# Substitutions in a nanobody against a winged helix-turn-helix regulator

The target was a winged helix-turn-helix transcriptional regulator from a Chloroflexota bacterium.

Target sequence: MDMDAFAALGDPTRRQLVQWLAVRPATATELSARLPVTRQAVVKHLGILEDARIVAKRRDGREVRYRIEAERLDAAAKWIAAVTARWEARLSRLKSHLEGS

Starting nanobody, numbered sequentially along the chain: EVQLVESGGGVVQPGRSLRLSCAASGFAFFFRVMHWVRQAPGKGLEWIGNILIFGDTEYNPSLKSLVTISRDDSTNTLYLQMNSLRAEDTAIYYCARNAGDSTSSSGDYYYLDYWGKGTLVTVSS

Co-folded model of the target and the binder:
Amino acid sequence: MDMDAFAALGDPTRRQLVQWLAVRPATATELSARLPVTRQAVVKHLGILEDARIVAKRRDGREVRYRIEAERLDAAAKWIAAVTARWEARLSRLKSHLEGS
Amino acid sequence: EVQLVESGGGVVQPGRSLRLSCAASGFAFFFRVMHWVRQAPGKGLEWIGNILIFGDTEYNPSLKSLVTISRDDSTNTLYLQMNSLRAEDTAIYYCARNAGDSTSSSGDYYYLDYWGKGTLVTVSS
């Protein structure tokens, strides 16, 4: 269980950053152009995501690009899928109040 | 063993709607950006749009009013809803997986690492 990754993804801005980084690596400038936040705020959010090892820096020519740590996300996805399936089964027996599929 | 299997194609009359499905297996679908692409007879590939890991979408501007992409992460299924179909929408429709961690420095193009075999949609009276 990766609680640091879960906490890092609790913020809506950080989820949006992860969404765009899942498409392709990007600079903080490119990401700030897609979000209603300053580049400085984007850099701070990227730092939190990097500390949680969800993203990593890569040098691409003269610029620093951030990218998703694909292996870490794949492992987390498998864990989430397993937990979600067990949880949904339990809720089915209790006439679930949880959102469906 | 990544697999992408499209379904829902067939012959449809102009003006009708159609929903295509793409069943994904062999990878963590939840954490992958997915795309729809089509190829009309004798034409090149035309990007339709994508859906991001938390559900936001991007569309080809020329198709934006006609299509909707959605995903169901609990069933590992990608959907393409098409409305008000026209003869020019006749094409093979492919789902494709975004490579994600592309090493290309160009950055301006999507890299699609796995594709389905496609499903044919024919819009004809």

All structures and binding effects were computed from modelled interfaces, and none was measured.

1. We began with Phe30Arg in the nanobody's CDR1, which was predicted to boost binding. The phenylalanine had made no stable contact with the target, and the arginine only grazed Ala77 on a target helix. Next door, however, binder Phe31 gained a contact with target Asp74. The benefit may therefore have been indirect, with a flexible, polar residue at the edge of the interface letting its neighbour settle against the helix. This mutant became the current lead.

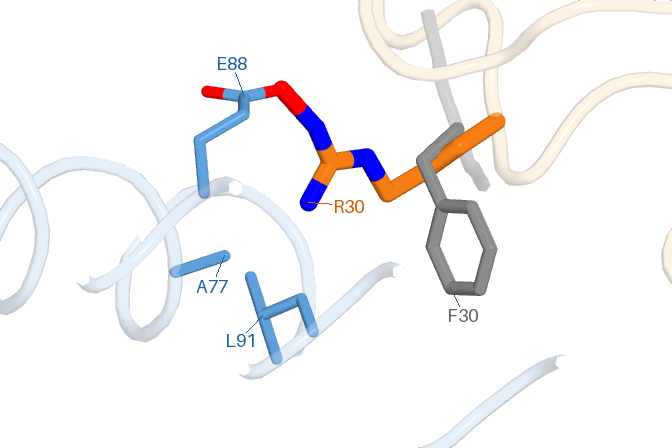
Phe30Arg with target Ala77, Glu88 and Leu91, showing the old side chain in gray, the new one in orange and the target's residues in blue. These views use one predicted model apiece and draw its polar contacts as dashes; the text goes by what most predictions agree on, which may be fewer bonds.

2. Ser104Tyr, in CDR3, left predicted binding essentially unchanged. The serine had no lasting partner on the target, whereas the larger tyrosine reached target Asp60 and Arg65. Those contacts brought no evident gain, perhaps because laying a ring against charged, well-hydrated side chains returns little more than it costs in displaced water. Simply touching more of the target was not enough, and the current lead kept Ser104.

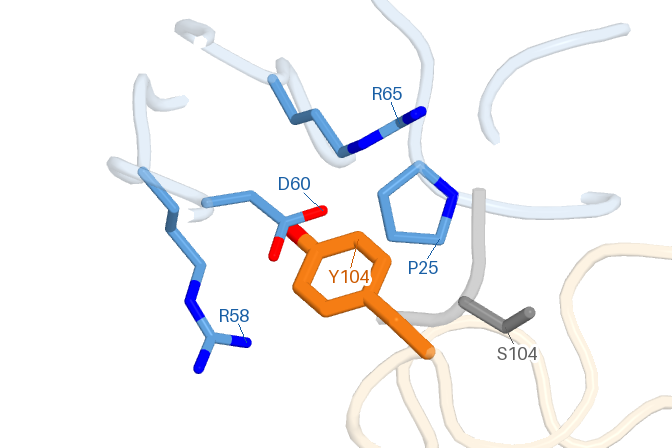
Ser104Tyr, with the old binder superimposed on the new pose, alongside target Pro25, Arg58, Asp60 and Arg65.

3. Gly107Gln, also in CDR3, was predicted to diminish binding sharply. The glycine had brushed target Arg24, while the glutamine found no consistent contact. The effect spread as well: binder Tyr110 lost its contact with target Val23, and binder Phe31 came away from target Ala70. Glycine can adopt backbone angles that are costly for other residues, so the loop may have relied on it for its shape. The substitution was dropped.

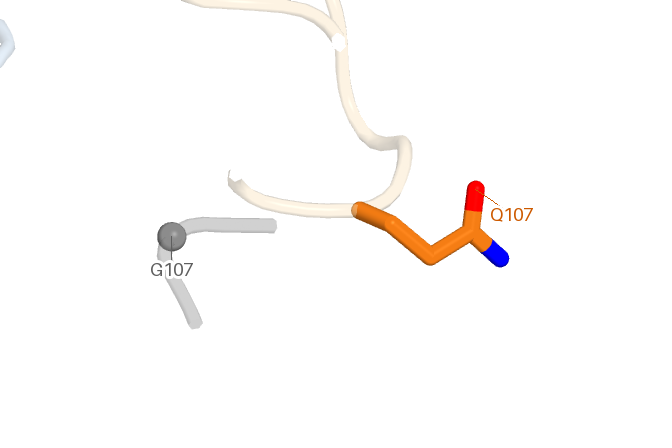
Gly107Gln, with the old binder superimposed on the new pose and no target residue near enough to be drawn.

4. In CDR2, Phe54Gln was predicted to diminish binding severely. The phenylalanine had rested against Leu9, Arg15, Val18 and Gln19 in a helical part of the target, and had also formed a backbone hydrogen bond to Gln19. The mutant could not be placed reliably on the target, so its contacts were unknown. A reasonable inference was that a flexible amide made a poor replacement for a flat, nonpolar ring beside leucine and valine. Phe54 stayed.

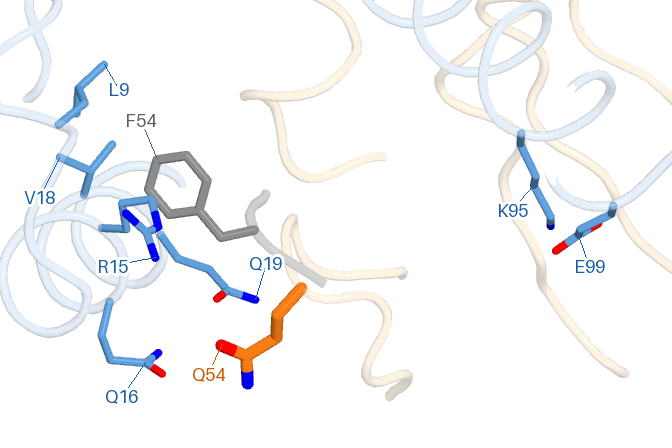
Phe54Gln among target residues including Leu9, Arg15, Gln16, Val18 and Gln19.

5. The combination Phe54Tyr/Gly100Trp/Tyr110Val, spanning CDR2 and CDR3, greatly diminished predicted binding. Binder Tyr54 retained the contacts with target Arg15 and Gln19 but lost Leu9 and Val18. Binder Gly100 had skimmed the target from Ala22 to Pro25, whereas the bulky tryptophan lay against Ala70 and Leu73. Binder Val110 touched target Arg24, where the tyrosine had touched Val23. The whole nanobody shifted, and its Phe31 exchanged target Ala70 and Asp74 for Ile80. With so much moving together, no single substitution could be blamed, and none was kept.

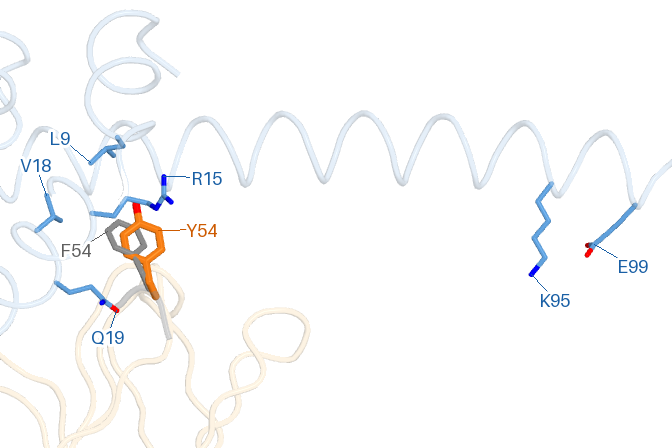
The Phe54Tyr substitution with target residues including Leu9, Arg15, Val18 and Gln19.

6. Ile53Tyr/Asn98Phe/Tyr109Gln was also predicted to diminish binding by a wide margin. In the current lead, Ile53 of CDR2 sat against target Val18, Gln19 and Ala22. In CDR3, Asn98 touched target Val23 and hydrogen-bonded to its backbone, while Tyr109 made a backbone hydrogen bond to target Arg24. The mutant gave no dependable bound arrangement. Aromatic rings at positions 53 and 98 may have crowded places that suited smaller side chains, but their effects could not be separated, and the set was discarded.

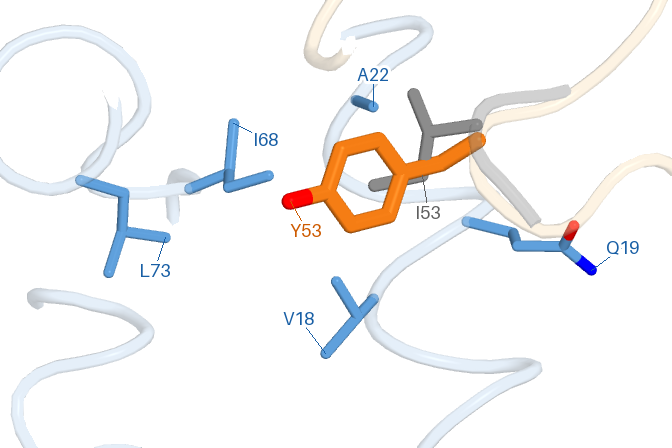
Ile53Tyr, with the mutant superimposed on the earlier design's pose, beside target Val18, Gln19, Ala22, Ile68 and Leu73.

7. With Arg30Ala/Leu52Phe/Asn98Asp, one substitution in each CDR, predicted binding diminished steeply. Beforehand, binder Arg30 had lightly touched target Ala77, binder Leu52 had leaned on target Gln19, and binder Asn98 had engaged target Val23. Afterwards, the nanobody's position was too uncertain to read contacts from. The mutant removed a positive charge, enlarged a hydrophobic side chain and added a negative charge all at once, so the result applied only to the combination. The current lead was retained.

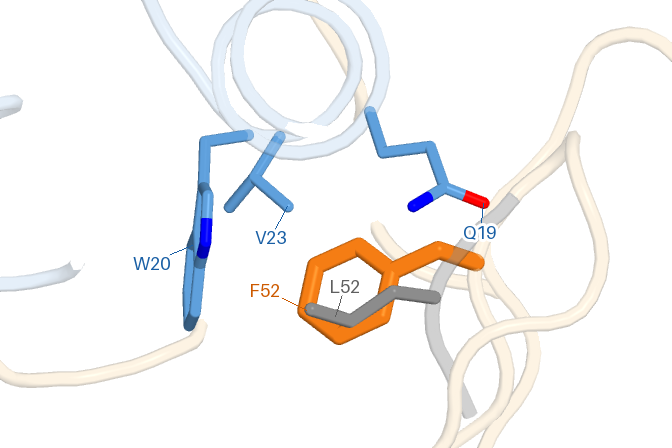
The Leu52Phe substitution with target Gln19, Trp20 and Val23.

8. Asp56Glu/Ser105Thr/Tyr109Asp was predicted to diminish binding. In CDR2, Asp56 had hydrogen-bonded to target Gln16 and Gln19, and the glutamate held on to Gln19 alone. In CDR3, position 105 had no persistent contact as either residue, and position 109 kept its backbone hydrogen bond to target Arg24. The visible loss was thus at position 56, where an extra methylene may have carried the carboxylate out of line with Gln16. That substitution was not tested alone, however, and the mutant was set aside.

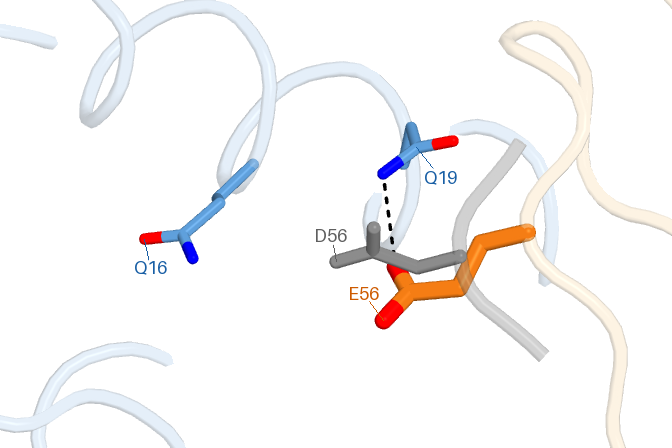
Asp56Glu beside target Gln16 and Gln19.

9. On its own, Asn98Asp was predicted to diminish binding drastically. The binder's asparagine had lain against target Val23 and hydrogen-bonded to its backbone, while the aspartate yielded no trustworthy pose. These side chains are nearly the same size, but aspartate is charged and lacks the amide's hydrogen-bond donor. A charge so close to a nonpolar valine was probably costly. The substitution was rejected, and it could by itself have accounted for the loss in mutant 7.

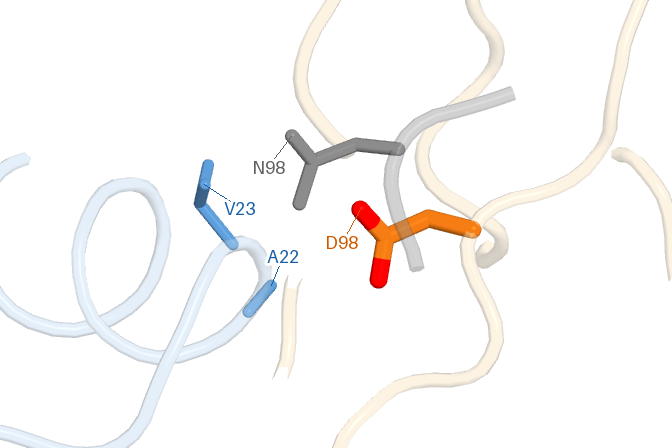
Asn98Asp beside target Ala22 and Val23.

10. Taken alone, Leu52Phe was predicted to boost binding. The CDR2 leucine had contacted only target Gln19, whereas the phenylalanine extended along the helix to Trp20 and Val23 as well. A broad ring plausibly covered this aromatic and aliphatic patch more fully. Binder Tyr109 also gained contacts with target Trp20 and Val23, and binder Arg30 settled against target Ala77, although binder Phe31 lost target Ala70. Mutant 7 had therefore concealed a useful substitution, and Phe52 joined Arg30 in the current lead.

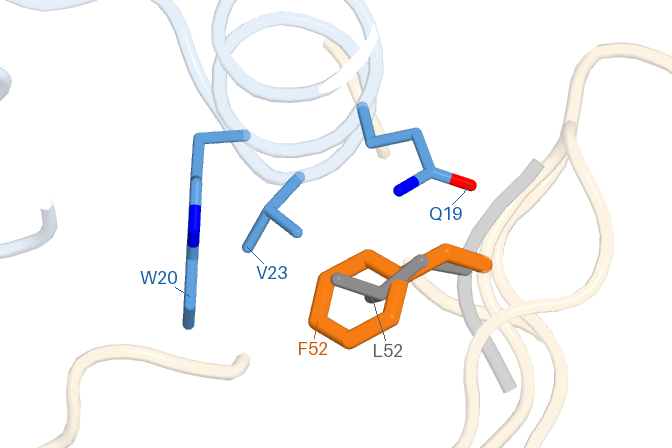
Leu52Phe beside target Gln19, Trp20 and Val23.

11. Arg30Ala/Phe31Ile/Tyr109Asp gave a further boost to predicted binding. In CDR1, Ala30 only skimmed target Asp74 and Ala77, but Ile31 kept the phenylalanine's contacts with target Leu73 and Asp74 and added Ile68 and Ala70. In CDR3, Tyr109 had lain against target Trp20, Val23, Arg24 and Arg34, whereas Asp109 made just a backbone hydrogen bond to Arg24. Binder Asn98 also lost its hydrogen bond to the backbone of target Val23. A closer fit of the branched isoleucine may have outweighed these losses, though the gain belonged to the set as a whole. All three substitutions entered the current lead.

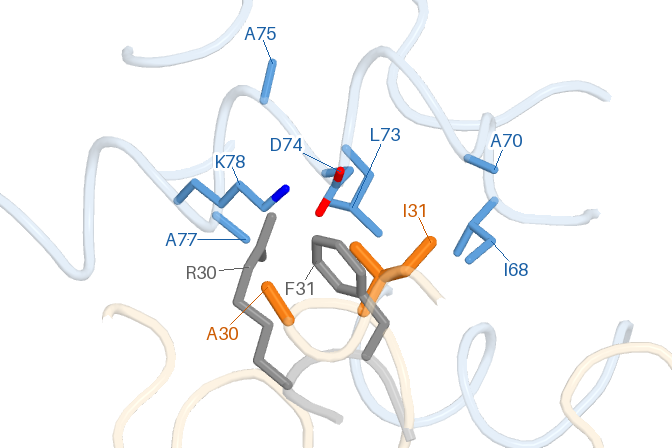
Phe31Ile and Arg30Ala with target residues including Ile68, Ala70, Leu73, Asp74 and Ala77.

12. The reversal Asp109Tyr made no appreciable difference to predicted binding. Both residues formed a backbone hydrogen bond to target Arg24, and the tyrosine did not recover its earlier, broader contacts. A main-chain interaction can survive a change of side chain, which would explain the tolerance. This also suggested that the gain in mutant 11 had come from the CDR1 pair, without distinguishing position 30 from 31. The current lead kept Asp109.

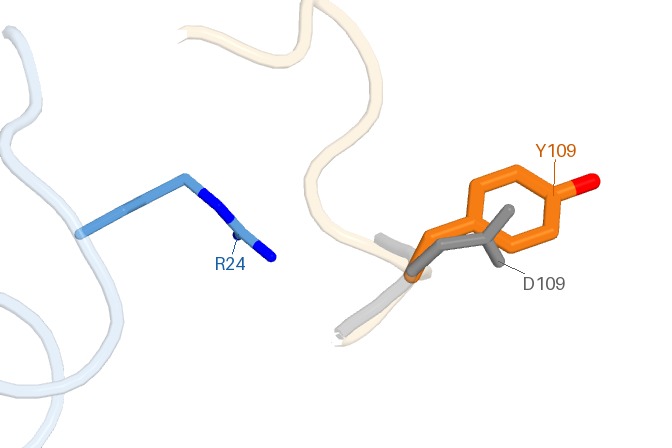
Asp109Tyr beside target Arg24.

13. Asn98Asp, now made in the updated lead, was again predicted to diminish binding strongly. Here the binder's asparagine rested against target Val23 without the earlier hydrogen bond, and the aspartate scarcely reached that valine. Loss of the hydrogen bond therefore could not be the whole explanation. The cost of stripping water from a carboxylate beside a nonpolar surface fitted both backgrounds better, and Asn98 remained.

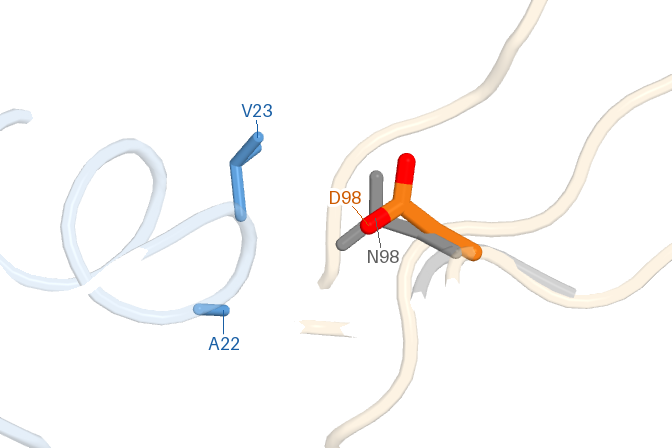
Asn98Asp with target Ala22 and Val23.

14. Predicted binding diminished greatly with Phe54Tyr alone. The binder's phenylalanine had nestled among target Leu9, Arg15, Val18 and Gln19, and adding a hydroxyl left the nanobody without a well-defined pose. The site probably offered too little room, or no suitable partner, for a polar group at the tip of the ring. That reading agreed with mutant 5, in which the tyrosine had lost target Leu9 and Val18. The current lead was unchanged.

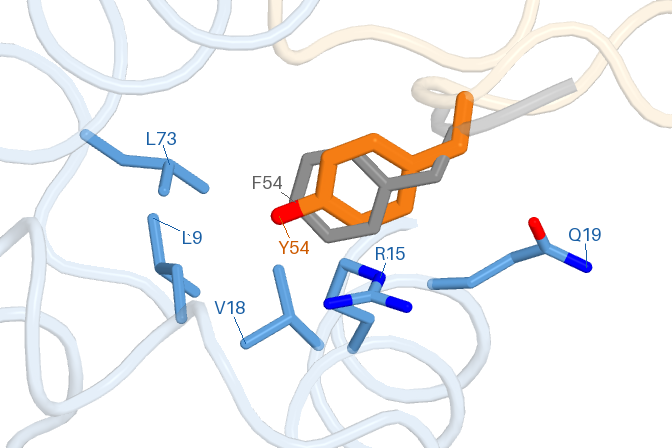
Phe54Tyr with target Leu9, Arg15, Val18, Gln19 and Leu73.

15. Phe54Ser was likewise predicted to diminish binding heavily. No reliable complex emerged to compare with the ring's contacts on target Leu9, Arg15, Val18 and Gln19. Serine is small, so crowding could not explain every loss at this position. Glutamine, tyrosine and serine differ widely in size, but each brings a polar group, which pointed to a need for nonpolar bulk. Phe54 was kept.

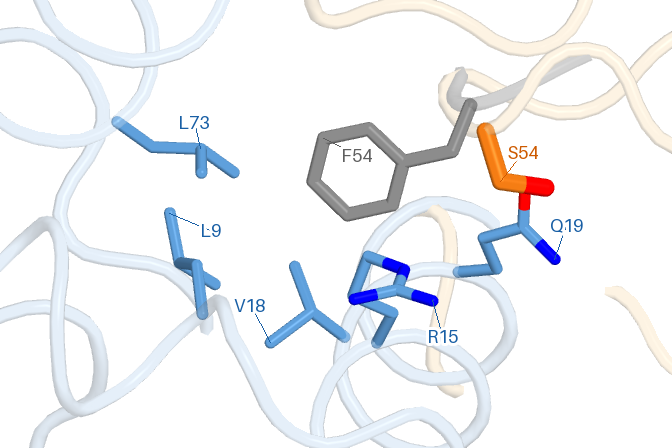
Phe54Ser, with the mutant superimposed on the earlier design's pose, among target Leu9, Arg15, Val18, Gln19 and Leu73.

16. Back in CDR1, Ile31Arg was predicted to diminish binding sharply. The arginine stayed against target Ala70 and Asp74 and formed a salt bridge with the latter, but gave up the isoleucine's contacts with target Ile68 and Leu73. Elsewhere, binder Asn98 regained its hydrogen bond to the backbone of target Val23, while binder Ile53 lost target Val18. The new polar interactions apparently did not repay the lost hydrophobic packing, and the substitution was not carried forward.

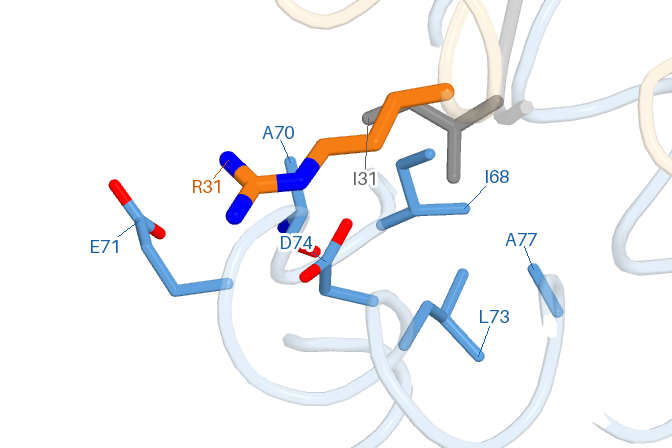
Ile31Arg with target Ile68, Ala70, Glu71, Leu73, Asp74 and Ala77.

The best design overall was mutant 11, which differed from the start by Phe30Ala/Phe31Ile/Leu52Phe/Tyr109Asp. Its interface was modelled with confidence, and it was predicted to bind far better than the starting nanobody.

Final sequence: EVQLVESGGGVVQPGRSLRLSCAASGFAFAIRVMHWVRQAPGKGLEWIGNIFIFGDTEYNPSLKSLVTISRDDSTNTLYLQMNSLRAEDTAIYYCARNAGDSTSSSGDDYYLDYWGKGTLVTVSS

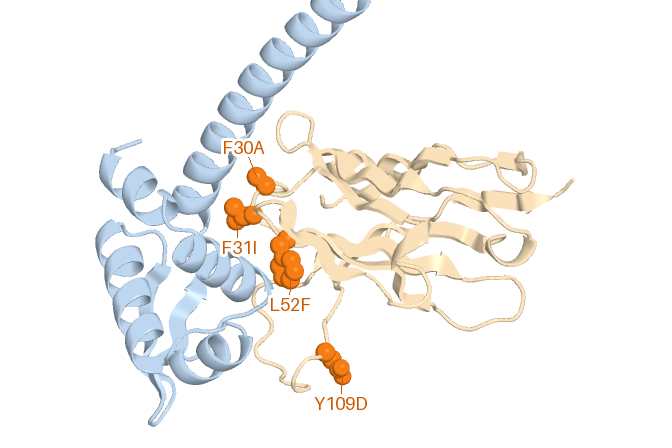
The whole final complex, with the target in pale blue, the binder in pale orange and the side chains that differ from the start as orange spheres.

So what did this target want from a binder? The predictions favored a hydrophobic CDR2 along the target helix bearing Arg15 to Val23. Binder Phe52 covered target Trp20 and Val23, binder Ile53 met Val18 and Ala22, and binder Phe54 reached Leu9 and Val18. Hydrogen bonds accompanied that packing, from the backbone of binder Phe54 and Gly55 to target Gln19, and from binder Asp56 to target Gln16 and Gln19. In CDR1, the favored pair was a small Ala30 and a nonpolar Ile31, the latter facing target Ile68 and Leu73.

In CDR3, the predictions favored neutral Asn98 beside target Val23 and glycine at position 107. Binder Val33 and Tyr110 also touched that valine, and binder Asp108 formed a salt bridge with target Arg34, though their separate contributions were untested. Binder positions 104 and 109 tolerated the single substitutions tried. The changes to avoid, by these predictions, were a polar group at binder position 54, a negative charge at 98, a long side chain such as glutamine at 107, and a salt bridge at 31 gained at the expense of hydrophobic contact.